Q: The target is a bacterial DUF2344 domain-containing protein.
Target sequence: MSEARQRIRARFCKGERVRHISHLDVLRYWERAIRRAELPLLYSQGFTPHPKITFAAPLPLGFIGEGEIVEVLLEERVSLERFAADLKSQTTADLELCEVGEVSLGLPALPTLLRWADYRIGLGGITPEDASEAAKAFLATEQFPWRQERDGKKAREYDLRSGVASLRVEANQGGVVIEARLSCGQELTVRPEQLVAALFLKANVDRYVRTGLVLEEPSAALGAWRSRGQYE
Starting binder sequence: DEARARRAAQLARFLRGLRRYGFSFDERRIRLIRNDDREVVFAFDASKRNRSARDGRIDYRIRIILTLNARTGRMLAVDLANQ

This is the structural model for those sequences.
């Protein structure tokens, strides 16, 4: 039986030209690229094996991603340099591989480490002054009860204020750019669409970009290829 | 000069807005963390007493970074972050 011999964590981007492909398309894209690169991707057992590829969080349809995180399990060890070079030779700029590192096989599952997601939101139809006032008013509340209607299910209620760590309102020619750090974890996930609905209802959204994902410590892979690259 | 007066007026308007929402801050602790020919950046903390935490007394605090156009004084950005 094949066993995992190496756990590689990589950062990638999902470009504007492909912002409308689904999470499943992104998964299949990476599987095909890894196979074409002849890298020893681990598969699950059974008649319908699944590739051992795990994302930190699915990127919603229509979103651009600038700092997405994926992990792959390999059945044989490969140097990070060859992994990166061979995989990059099978990718396009639209789904660009950025950083590659190795993490301990014993680390918790990648999605359980996720705590925050960073977004950049382009807004039209609102002035920087009005957006700044909305942000100030929101951050002045202790709680912001929010009710999300769901298809055929009971509404989900939560405190939106608790899920927003920071807001940046930036003036931009022709509109406003909002940068936000939103809760993205097992107990609470705040989507940027909810933030817009609550604070900027009259604004038009030009685009959503997820600029980064923040993992709770220890984030060995991202640290390892930079800070712990001294496994030497 | 006139650019400095425009920046001071914009800062004053921003601070009045914070007071209107019930935030307190010490003007002597407003720091100028960037001052070049393009941008002027102020940084400070503001707090608001959390009334629901009577027995525990928790000040609700945010870090504020305000970025102004150096020449016109217009607001270019504002960062608001939980402490």
């Amino acid at each position: 039986m094949s066993e995992a011999r190496q756990r590689i964590r990589a950062r990638f981007c999902k470009g504007e030209r492909v912002r409308h492909i689904s999470h499943l398309d992104v998964l299949r894209y990476w599987e095909r690229a890894i196979r074409r690169a002849e890298l020893p991707l681990l598969y699950s057992q059974g008649f319908t094996p699944h590739p051992k590829i795990t994302f930190a969080a699915p990127l919603p349809l229509g979103f651009i991603g600038e700092g997405e995180i994926v992990e792959v399990l390999l059945e044989e060890r490969v140097s990070l340099e060859r992994f990166a070079a061979d995989l990059k030779s099978q990718t396009t700029a639209d789904l660009e591989l950025c950083e590659v590192g190795e993490v301990s096989l014993g680390l918790p599952a990648l999605p359980t480490l996720l705590r925050w997601a960073d977004y950049r939101i382009g807004l039209g139809g609102i002035t920087p002054e009005d957006a700044s006032e909305a942000a100030k008013a929101f951050l002045a509340t202790e709680q912001f009860p929010w009710r999300q209607e769901r298809d055929g299910k009971k509404a989900r209620e939560y405190d939106l204020r608790s899920g927003v760590a920071s807001l940046r309102v930036e003036a931009n020619q022709g509109g406003v750019v909002i940068e936000a750090r939103l809760s993205c974890g097992q107990e609470l996930t705040v989507r940027p669409e909810q933030l817009v609905a609550a604070l900027f209802l009259k604004a038009n959204v030009d685009r959503y970009v997820r600029t980064g994902l923040v993992l709770e410590e220890p984030s060995a892979a991202l640290g390892a290829w930079r800070s712990r690259g001294q496994y030497e | 000069d006139e650019a400095r007066a425009r920046r001071a007026a914009q800062l004053a308007r921003f601070l009045r807005g914070l007071r209107r929402y019930g935030f307190s801050f010490d003007e002597r602790r407003i720091r100028l963390i960037r001052n070049d020919d393009r941008e002027v950046v102020f940084a400070f903390d503001a707090s608001k007493r959390n009334r629901s935490a009577r027995d525990g007394r928790i000040d609700y605090r945010i870090r504020i970074i305000l970025t102004l156009n150096a020449r016109t004084g217009r607001m270019l950005a504002v960062d608001l972050a939980n402490q």
All structures and effects here are outputs of a prediction model; nobody has measured binding. The first step makes two mutations, F23L and D79E. In the binder, Phe23 sits in the loop after helix 1, against the target's Ala140. Asp79, on strand 4, lies along the target's Arg168 and forms a salt bridge with it. What happens?

A: The pair is predicted to boost binding, so both mutations join the parent. Leu23 still touches Ala140, and Glu79 still lies along Arg168, though its salt bridge is not seen in this model. These contacts don't explain the gain, and the two effects can't be separated.

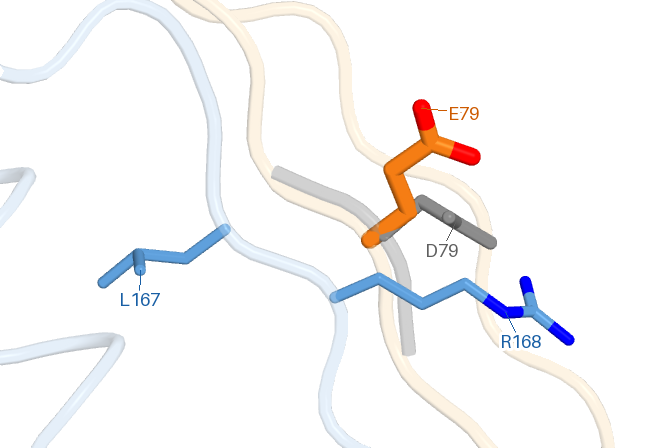
Close-up of D79E, with the old side chain in gray, the new one in orange, and the target's Leu167 and Arg168 in blue. Each close-up shows one of several predicted models, with close polar atoms joined by dashes; the text follows the consensus of the predictions, so the two can differ.

Q: Next come G17Q and L76A. The binder's Gly17, on helix 1, only grazes the target's Lys136. Leu76, on strand 4, pairs backbone to backbone with the target's Ala171.

A: This step is predicted to diminish binding greatly, and the parent stays as it was. The model no longer places the binder reliably, so there are no new contacts to read. Gln is far bulkier than Gly, which may crowd the helix against the target, but L76A could equally be to blame.

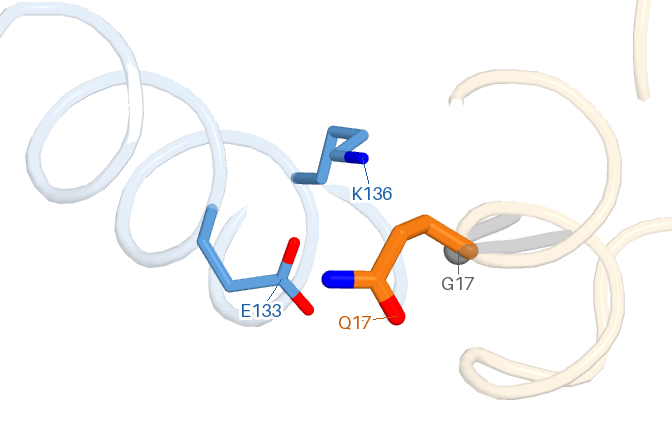
Close-up of G17Q, laid onto the earlier design's pose, with the target's Glu133 and Lys136.

Q: Now four mutations at once: L18T, R49E, M75I and V78F. Leu18, on helix 1, rests against the target's Lys136. Arg49, in a loop, has no steady contact. Met75, in the loop before strand 4, touches the target's Ser132. Val78, on strand 4, covers Ser132 and Val169 and pairs with Val169 through its backbone.

A: Binding is predicted to diminish sharply, and none of the four is kept. Yet several contacts grow: Phe78 reaches Ala131, Ser132, Ala135 and Val169 and keeps its backbone pairing, while Ile75 meets Pro128 and Glu129 and adds a backbone hydrogen bond to Glu129. Phe14 also gains a backbone hydrogen bond to Lys136. Glu49 still touches nothing steadily, and Thr18 has almost lost Lys136. Thr is smaller and more polar than Leu, which may be part of the cost, but the contacts alone don't settle it.

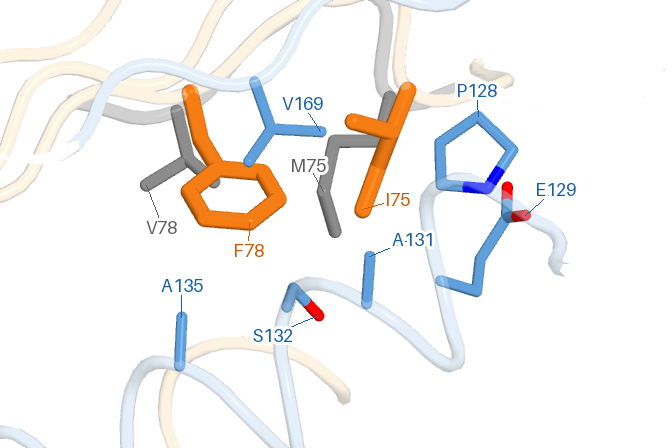
Close-up of V78F and M75I, with the target's Pro128, Glu129, Ala131, Ser132, Ala135 and Val169.

Q: What about V78A with L80F? Val78 has the contacts just described. Leu80, further along strand 4, lies against the target's Ala135, Lys136 and Leu139, and its backbone pairs with Leu167.

A: Together they are predicted to boost binding, and both enter the parent. Ala78 gives up its side-chain contacts but keeps the backbone pairing with Val169. Phe80 covers the same three residues as Leu80 and still pairs with Leu167. Nearby, Phe14 gains a backbone hydrogen bond to Lys136 and Met75 reaches Glu129, while Tyr21 loses its hydrogen bond to Glu133. The larger aromatic ring of Phe80 may fill this greasy patch better, though V78A could share the credit.

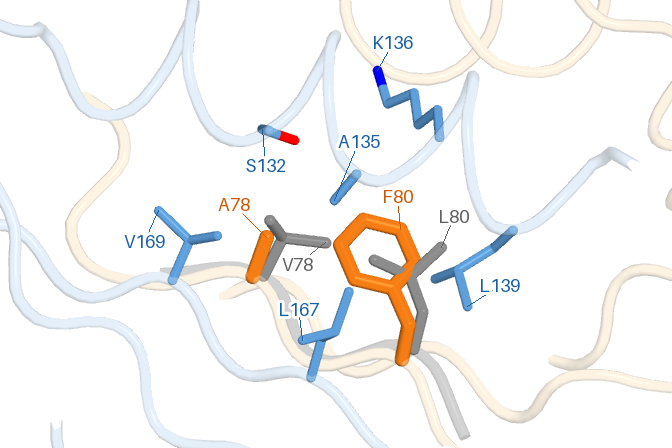
Close-up of L80F and V78A, with the target's Ser132, Ala135, Lys136, Leu139, Leu167 and Val169.

Q: The next step is A78Q plus N82L. Ala78 now offers only its backbone pairing with the target's Val169. Asn82, near the end of strand 4, is busier: its side chain hydrogen-bonds to Arg161 and to the backbone of Val164, and it touches Ala165 and pairs with it through the backbone.

A: A large loss is predicted: the step diminishes binding, and the parent is unchanged. No dependable placement remains to show new contacts. Leu cannot make the side-chain hydrogen bonds that Asn makes, a likely cost, but A78Q may contribute too.

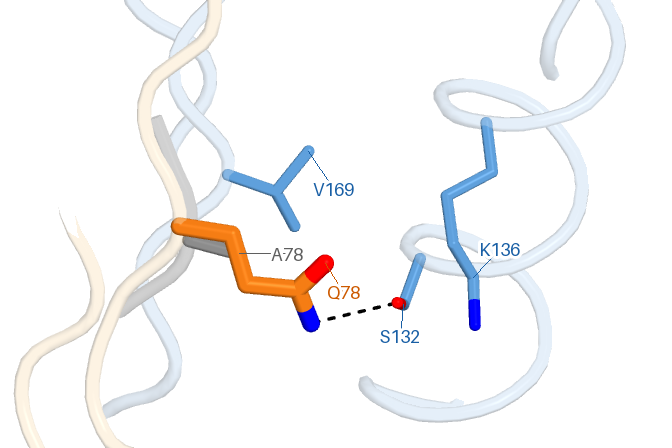
Close-up of A78Q, with the target's Ser132, Lys136 and Val169.

Q: Then G17A, Y21K, A77K and F80L together. Gly17 grazes the target's Glu133 and Lys136. Tyr21, on helix 1, covers Lys136 and Ala137. Ala77, on strand 4, touches Glu170, and Phe80 has the contacts given above.

A: Binding is again predicted to diminish greatly, and all four are dropped. The binder's position is too uncertain to read contacts. Lys21 would put a positive charge near the target's Lys136, a plausible source of repulsion, but no single mutation can be singled out.

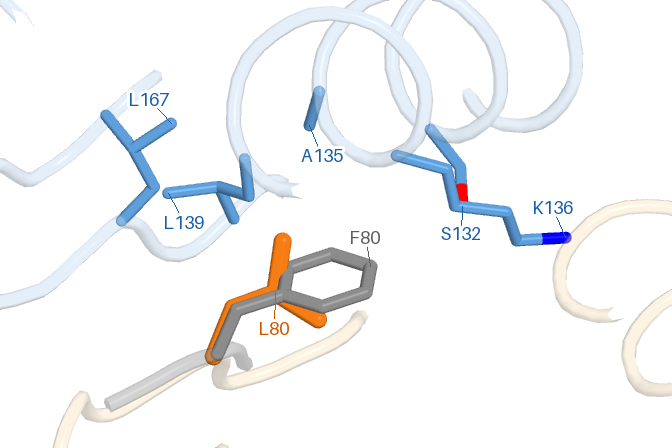
Close-up of F80L, laid onto the earlier design's pose, with the target's Ser132, Ala135, Lys136, Leu139 and Leu167.

Q: Another set of four: L23F, N50R, Y60I and A77V. Leu23 touches the target's Ala140. Asn50, in a loop, just brushes Glu142. Tyr60, on strand 3, lies against Ala140, and its side chain hydrogen-bonds to the backbone of Leu139 and Ala140. Ala77 touches Glu170.

A: The set is predicted to boost binding, and all four are carried forward. Phe23 now covers Leu139 as well as Ala140, Arg50 lies along Glu142, and Val77 adds Arg168 to Glu170. Ile60 gives up the hydrogen bonds and touches Glu142 instead, while the binder's Ile62 lets go of Leu139. Arg50 is opposite in charge to Glu142, which may help, but the gain belongs to the set.

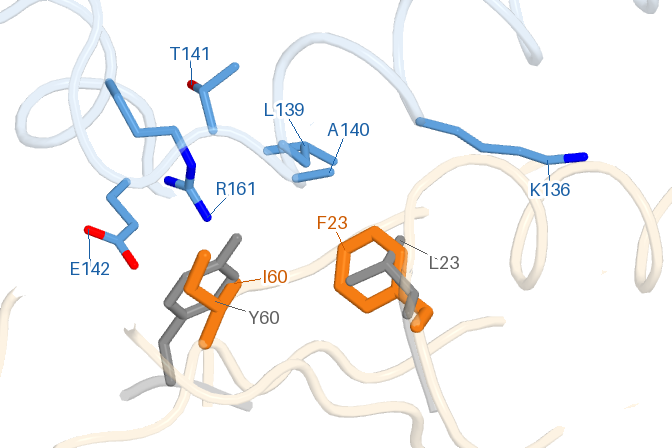
Close-up of Y60I and L23F, with the target's Lys136, Leu139, Ala140, Thr141, Glu142 and Arg161.

Q: Now F80L and N82P. Phe80 still covers the target's Ala135, Lys136 and Leu139, and Asn82 still holds Arg161, Val164 and Ala165.

A: Binding is predicted to diminish by a wide margin, so neither is kept. The binder shifts on the target. Leu80 keeps its backbone pairing but touches only Leu139. Pro82 touches Leu139 and Ala165, without the hydrogen bonds or the backbone pairing. Arg50, Arg51 and Ser52 lose contacts with Glu142. Proline's side chain cannot replace Asn's hydrogen bonds, which probably hurts, alongside the smaller residue at 80.

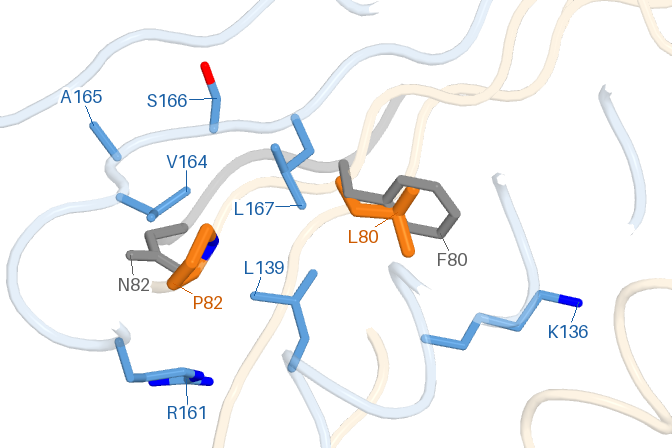
Close-up of F80L and N82P, with the target's Lys136, Leu139, Arg161, Val164, Ala165, Ser166 and Leu167.

Q: How do E79H and F80V fare? Glu79 lies along the target's Arg168 and, in this parent, forms a salt bridge with it. Phe80 is as before.

A: Poorly: they are predicted to diminish binding strongly, and the parent stands. The model gives no trustworthy placement. His lacks Glu's negative charge opposite Arg168, and Val is much smaller than Phe, so either change could matter.

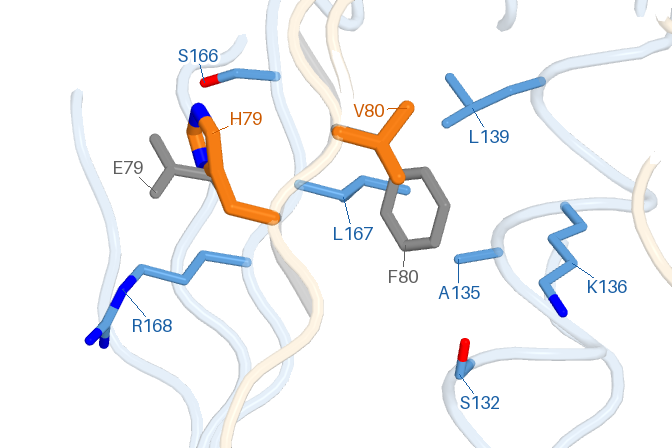
Close-up of E79H and F80V, laid onto the earlier design's pose, with the target's Ser132, Ala135, Lys136, Leu139, Ser166, Leu167 and Arg168.

Q: Next are Q10E, R20K, R51H and L76I. On helix 1, Gln10 hydrogen-bonds to the target's Glu129 and Arg20 forms a salt bridge with Glu133. Arg51, in a loop, makes a backbone hydrogen bond to Glu142, and Leu76 pairs with Ala171 through its backbone.

A: Predicted binding stays about the same, so the parent is kept without them. His51 and Ile76 keep their backbone bonds. Glu10 sits near Glu129, a like charge, and Lys20 finds no steady partner. Met75 loses Glu129, and the Glu79 salt bridge is gone. Perhaps these contacts at the helix's edge count for little, or gains and losses cancel.

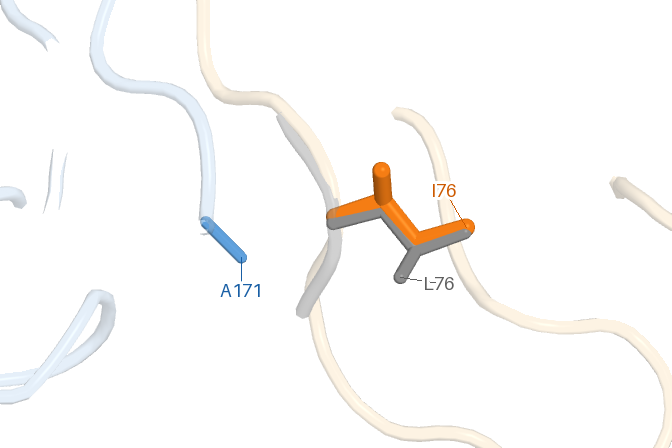
Close-up of L76I, with the target's Ala171.

Q: F23L returns, this time with A78I. Phe23 covers the target's Leu139 and Ala140, and Ala78 pairs with Val169 through its backbone.

A: This step is predicted to diminish binding severely, and both are rejected. Leu23 keeps only Ala140, while Ile78 keeps its pairing. Tyr21 gains contact and a hydrogen bond with Glu133, and Ile60 touches Thr141. In exchange, Phe14 and Arg51 lose their backbone hydrogen bonds to Lys136 and Glu142, and Lys48 no longer lies against Ala140. Ile is bulkier than Ala, which may disturb the fit at 78, but the pair hides which mutation matters.

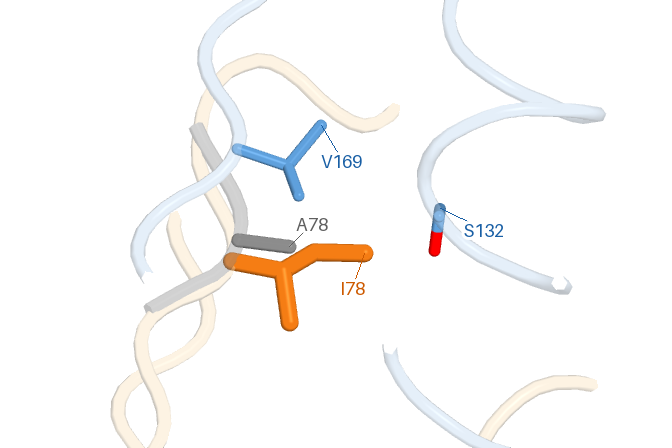
Close-up of A78I, with the target's Ser132 and Val169.

Q: And Y21I with A78G? Tyr21 covers the target's Lys136 and Ala137; Ala78 is as before.

A: Again a large drop: the pair is predicted to diminish binding, and the parent holds. No contacts can be read with confidence. Gly is more flexible than Ala and may loosen the strand, while Ile21 loses Tyr's aromatic ring; the step doesn't separate them.

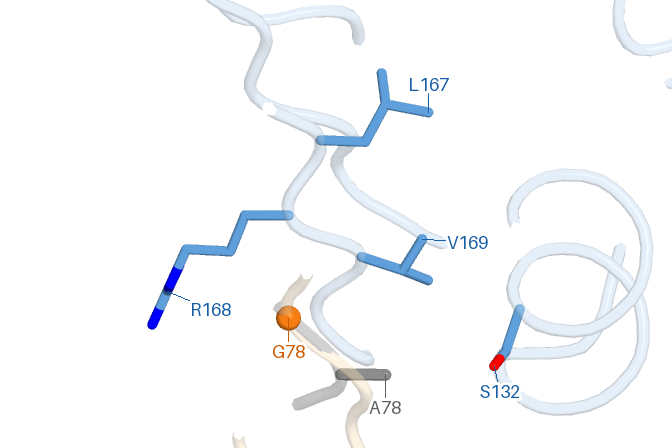
Close-up of A78G, laid onto the earlier design's pose, with the target's Ser132, Leu167, Arg168 and Val169.

Q: Consider K48Y and E79V. Lys48, on strand 2, touches the target's Ala140, and its side chain hydrogen-bonds to that residue's backbone. Glu79 faces Arg168.

A: They are predicted to diminish binding heavily, and neither is adopted. The placement is again unreliable. Val has no charge to offer Arg168, a probable cost, though losing Lys48 may matter as well.

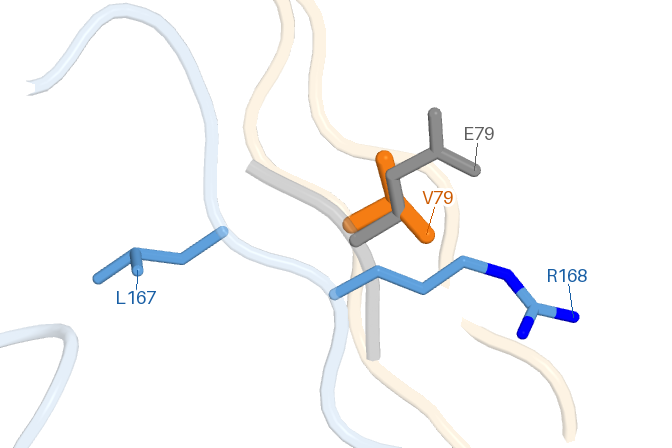
Close-up of E79V, laid onto the earlier design's pose, with the target's Leu167 and Arg168.

Q: What of R74K and E79D? Arg74, in the loop before strand 4, scarcely meets the target's Glu129, and Glu79 lies along Arg168 with its salt bridge.

A: Hardly any change in binding is predicted, and the parent stays. Lys74 has no steady contact. Asp79 still lies along Arg168, without a salt bridge in this model. Asp keeps the negative charge, which may be why little is lost.

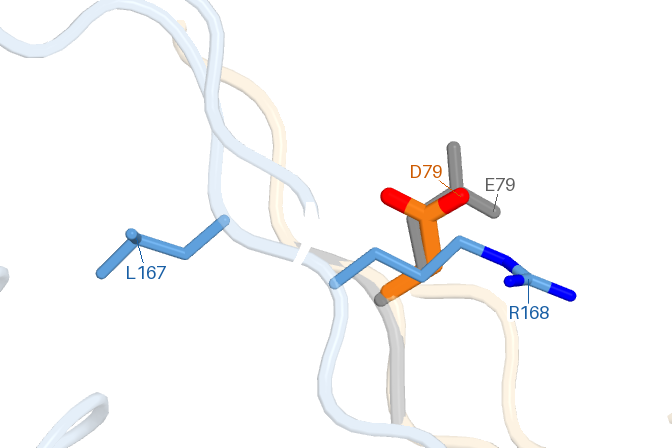
Close-up of E79D, with the target's Leu167 and Arg168.

Q: R74K comes again, now with F80Y. Phe80 covers the target's Ala135, Lys136 and Leu139 and pairs with Leu167.

A: Predicted binding is roughly level, so neither is carried forward. Lys74 again finds nothing steady. Tyr80 keeps Phe's contacts, touches Leu167 too, and adds a hydrogen bond to Ser132. Keeping an aromatic ring probably preserves the fit, while the extra bond brings no clear gain.

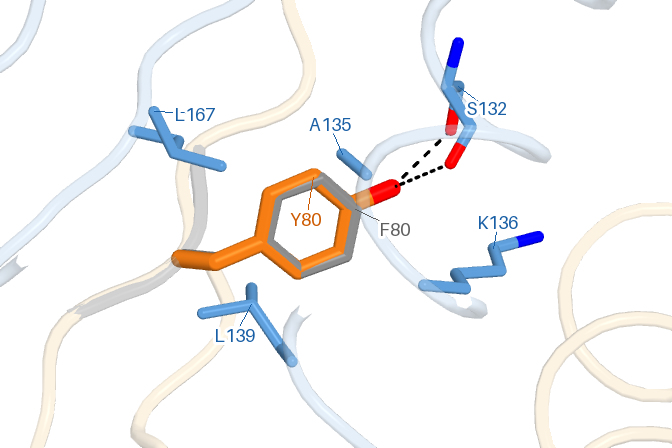
Close-up of F80Y, with the target's Ser132, Ala135, Lys136, Leu139 and Leu167.

Q: Which design is best overall?

A: The parent formed at the L23F, N50R, Y60I and A77V step. Against the start it carries N50R, Y60I, A77V, V78A, D79E and L80F, with Phe23 restored, and its predicted binding is far better.
Final binder sequence: DEARARRAAQLARFLRGLRRYGFSFDERRIRLIRNDDREVVFAFDASKRRRSARDGRIDIRIRIILTLNARTGRMLVAEFANQ

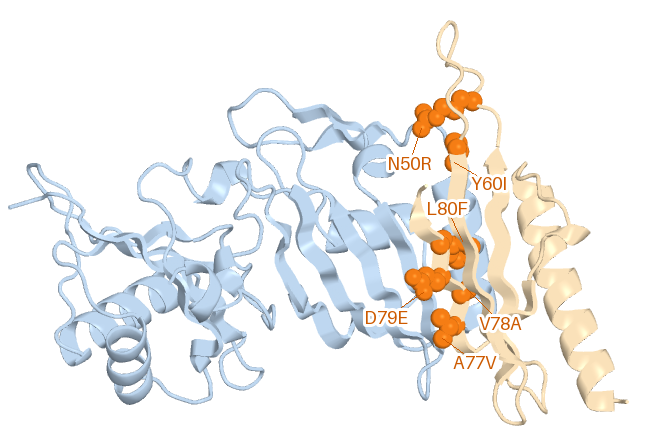
The whole final complex, with the target in pale blue, the binder in pale orange, and the side chains that differ from the start as orange spheres.

Q: So what does this target want from a binder?

A: The predictions favor a strand 4 that pairs along the target's strand from Ala165 to Ala171, with side chains suited to each spot. Position 80 favors an aromatic: Phe and Tyr hold up against Ala135, Lys136 and Leu139, while steps shrinking Phe to Leu or Val fare far worse. Position 79 favors an acid facing Arg168; Glu and Asp both serve, but steps with His or Val fail. Position 82 favors Asn, whose hydrogen bonds Leu and Pro cannot replace. At 78, small Ala looks best, since steps bringing Gln, Ile, Gly or Phe all lose badly. Each of those losses includes other mutations, so the blame is shared.

On helix 1, the safer course is to keep Gly17, Leu18 and Tyr21 near Lys136, and on strand 2, Lys48 at Ala140, because every step that changes them loses heavily, though never alone. Arg50 beside Glu142, Ile60 and Val77 arrive in a winning set, so their separate worth is unknown. Position 23 is unsettled: Leu and Phe each appear in a gain. Positions 10, 20, 51 and 74 seem more forgiving, at least for the changes tried.

What to avoid is trading away a fitted side chain for more contact elsewhere: the step with Phe78 touches more of the target and is still predicted to bind far worse.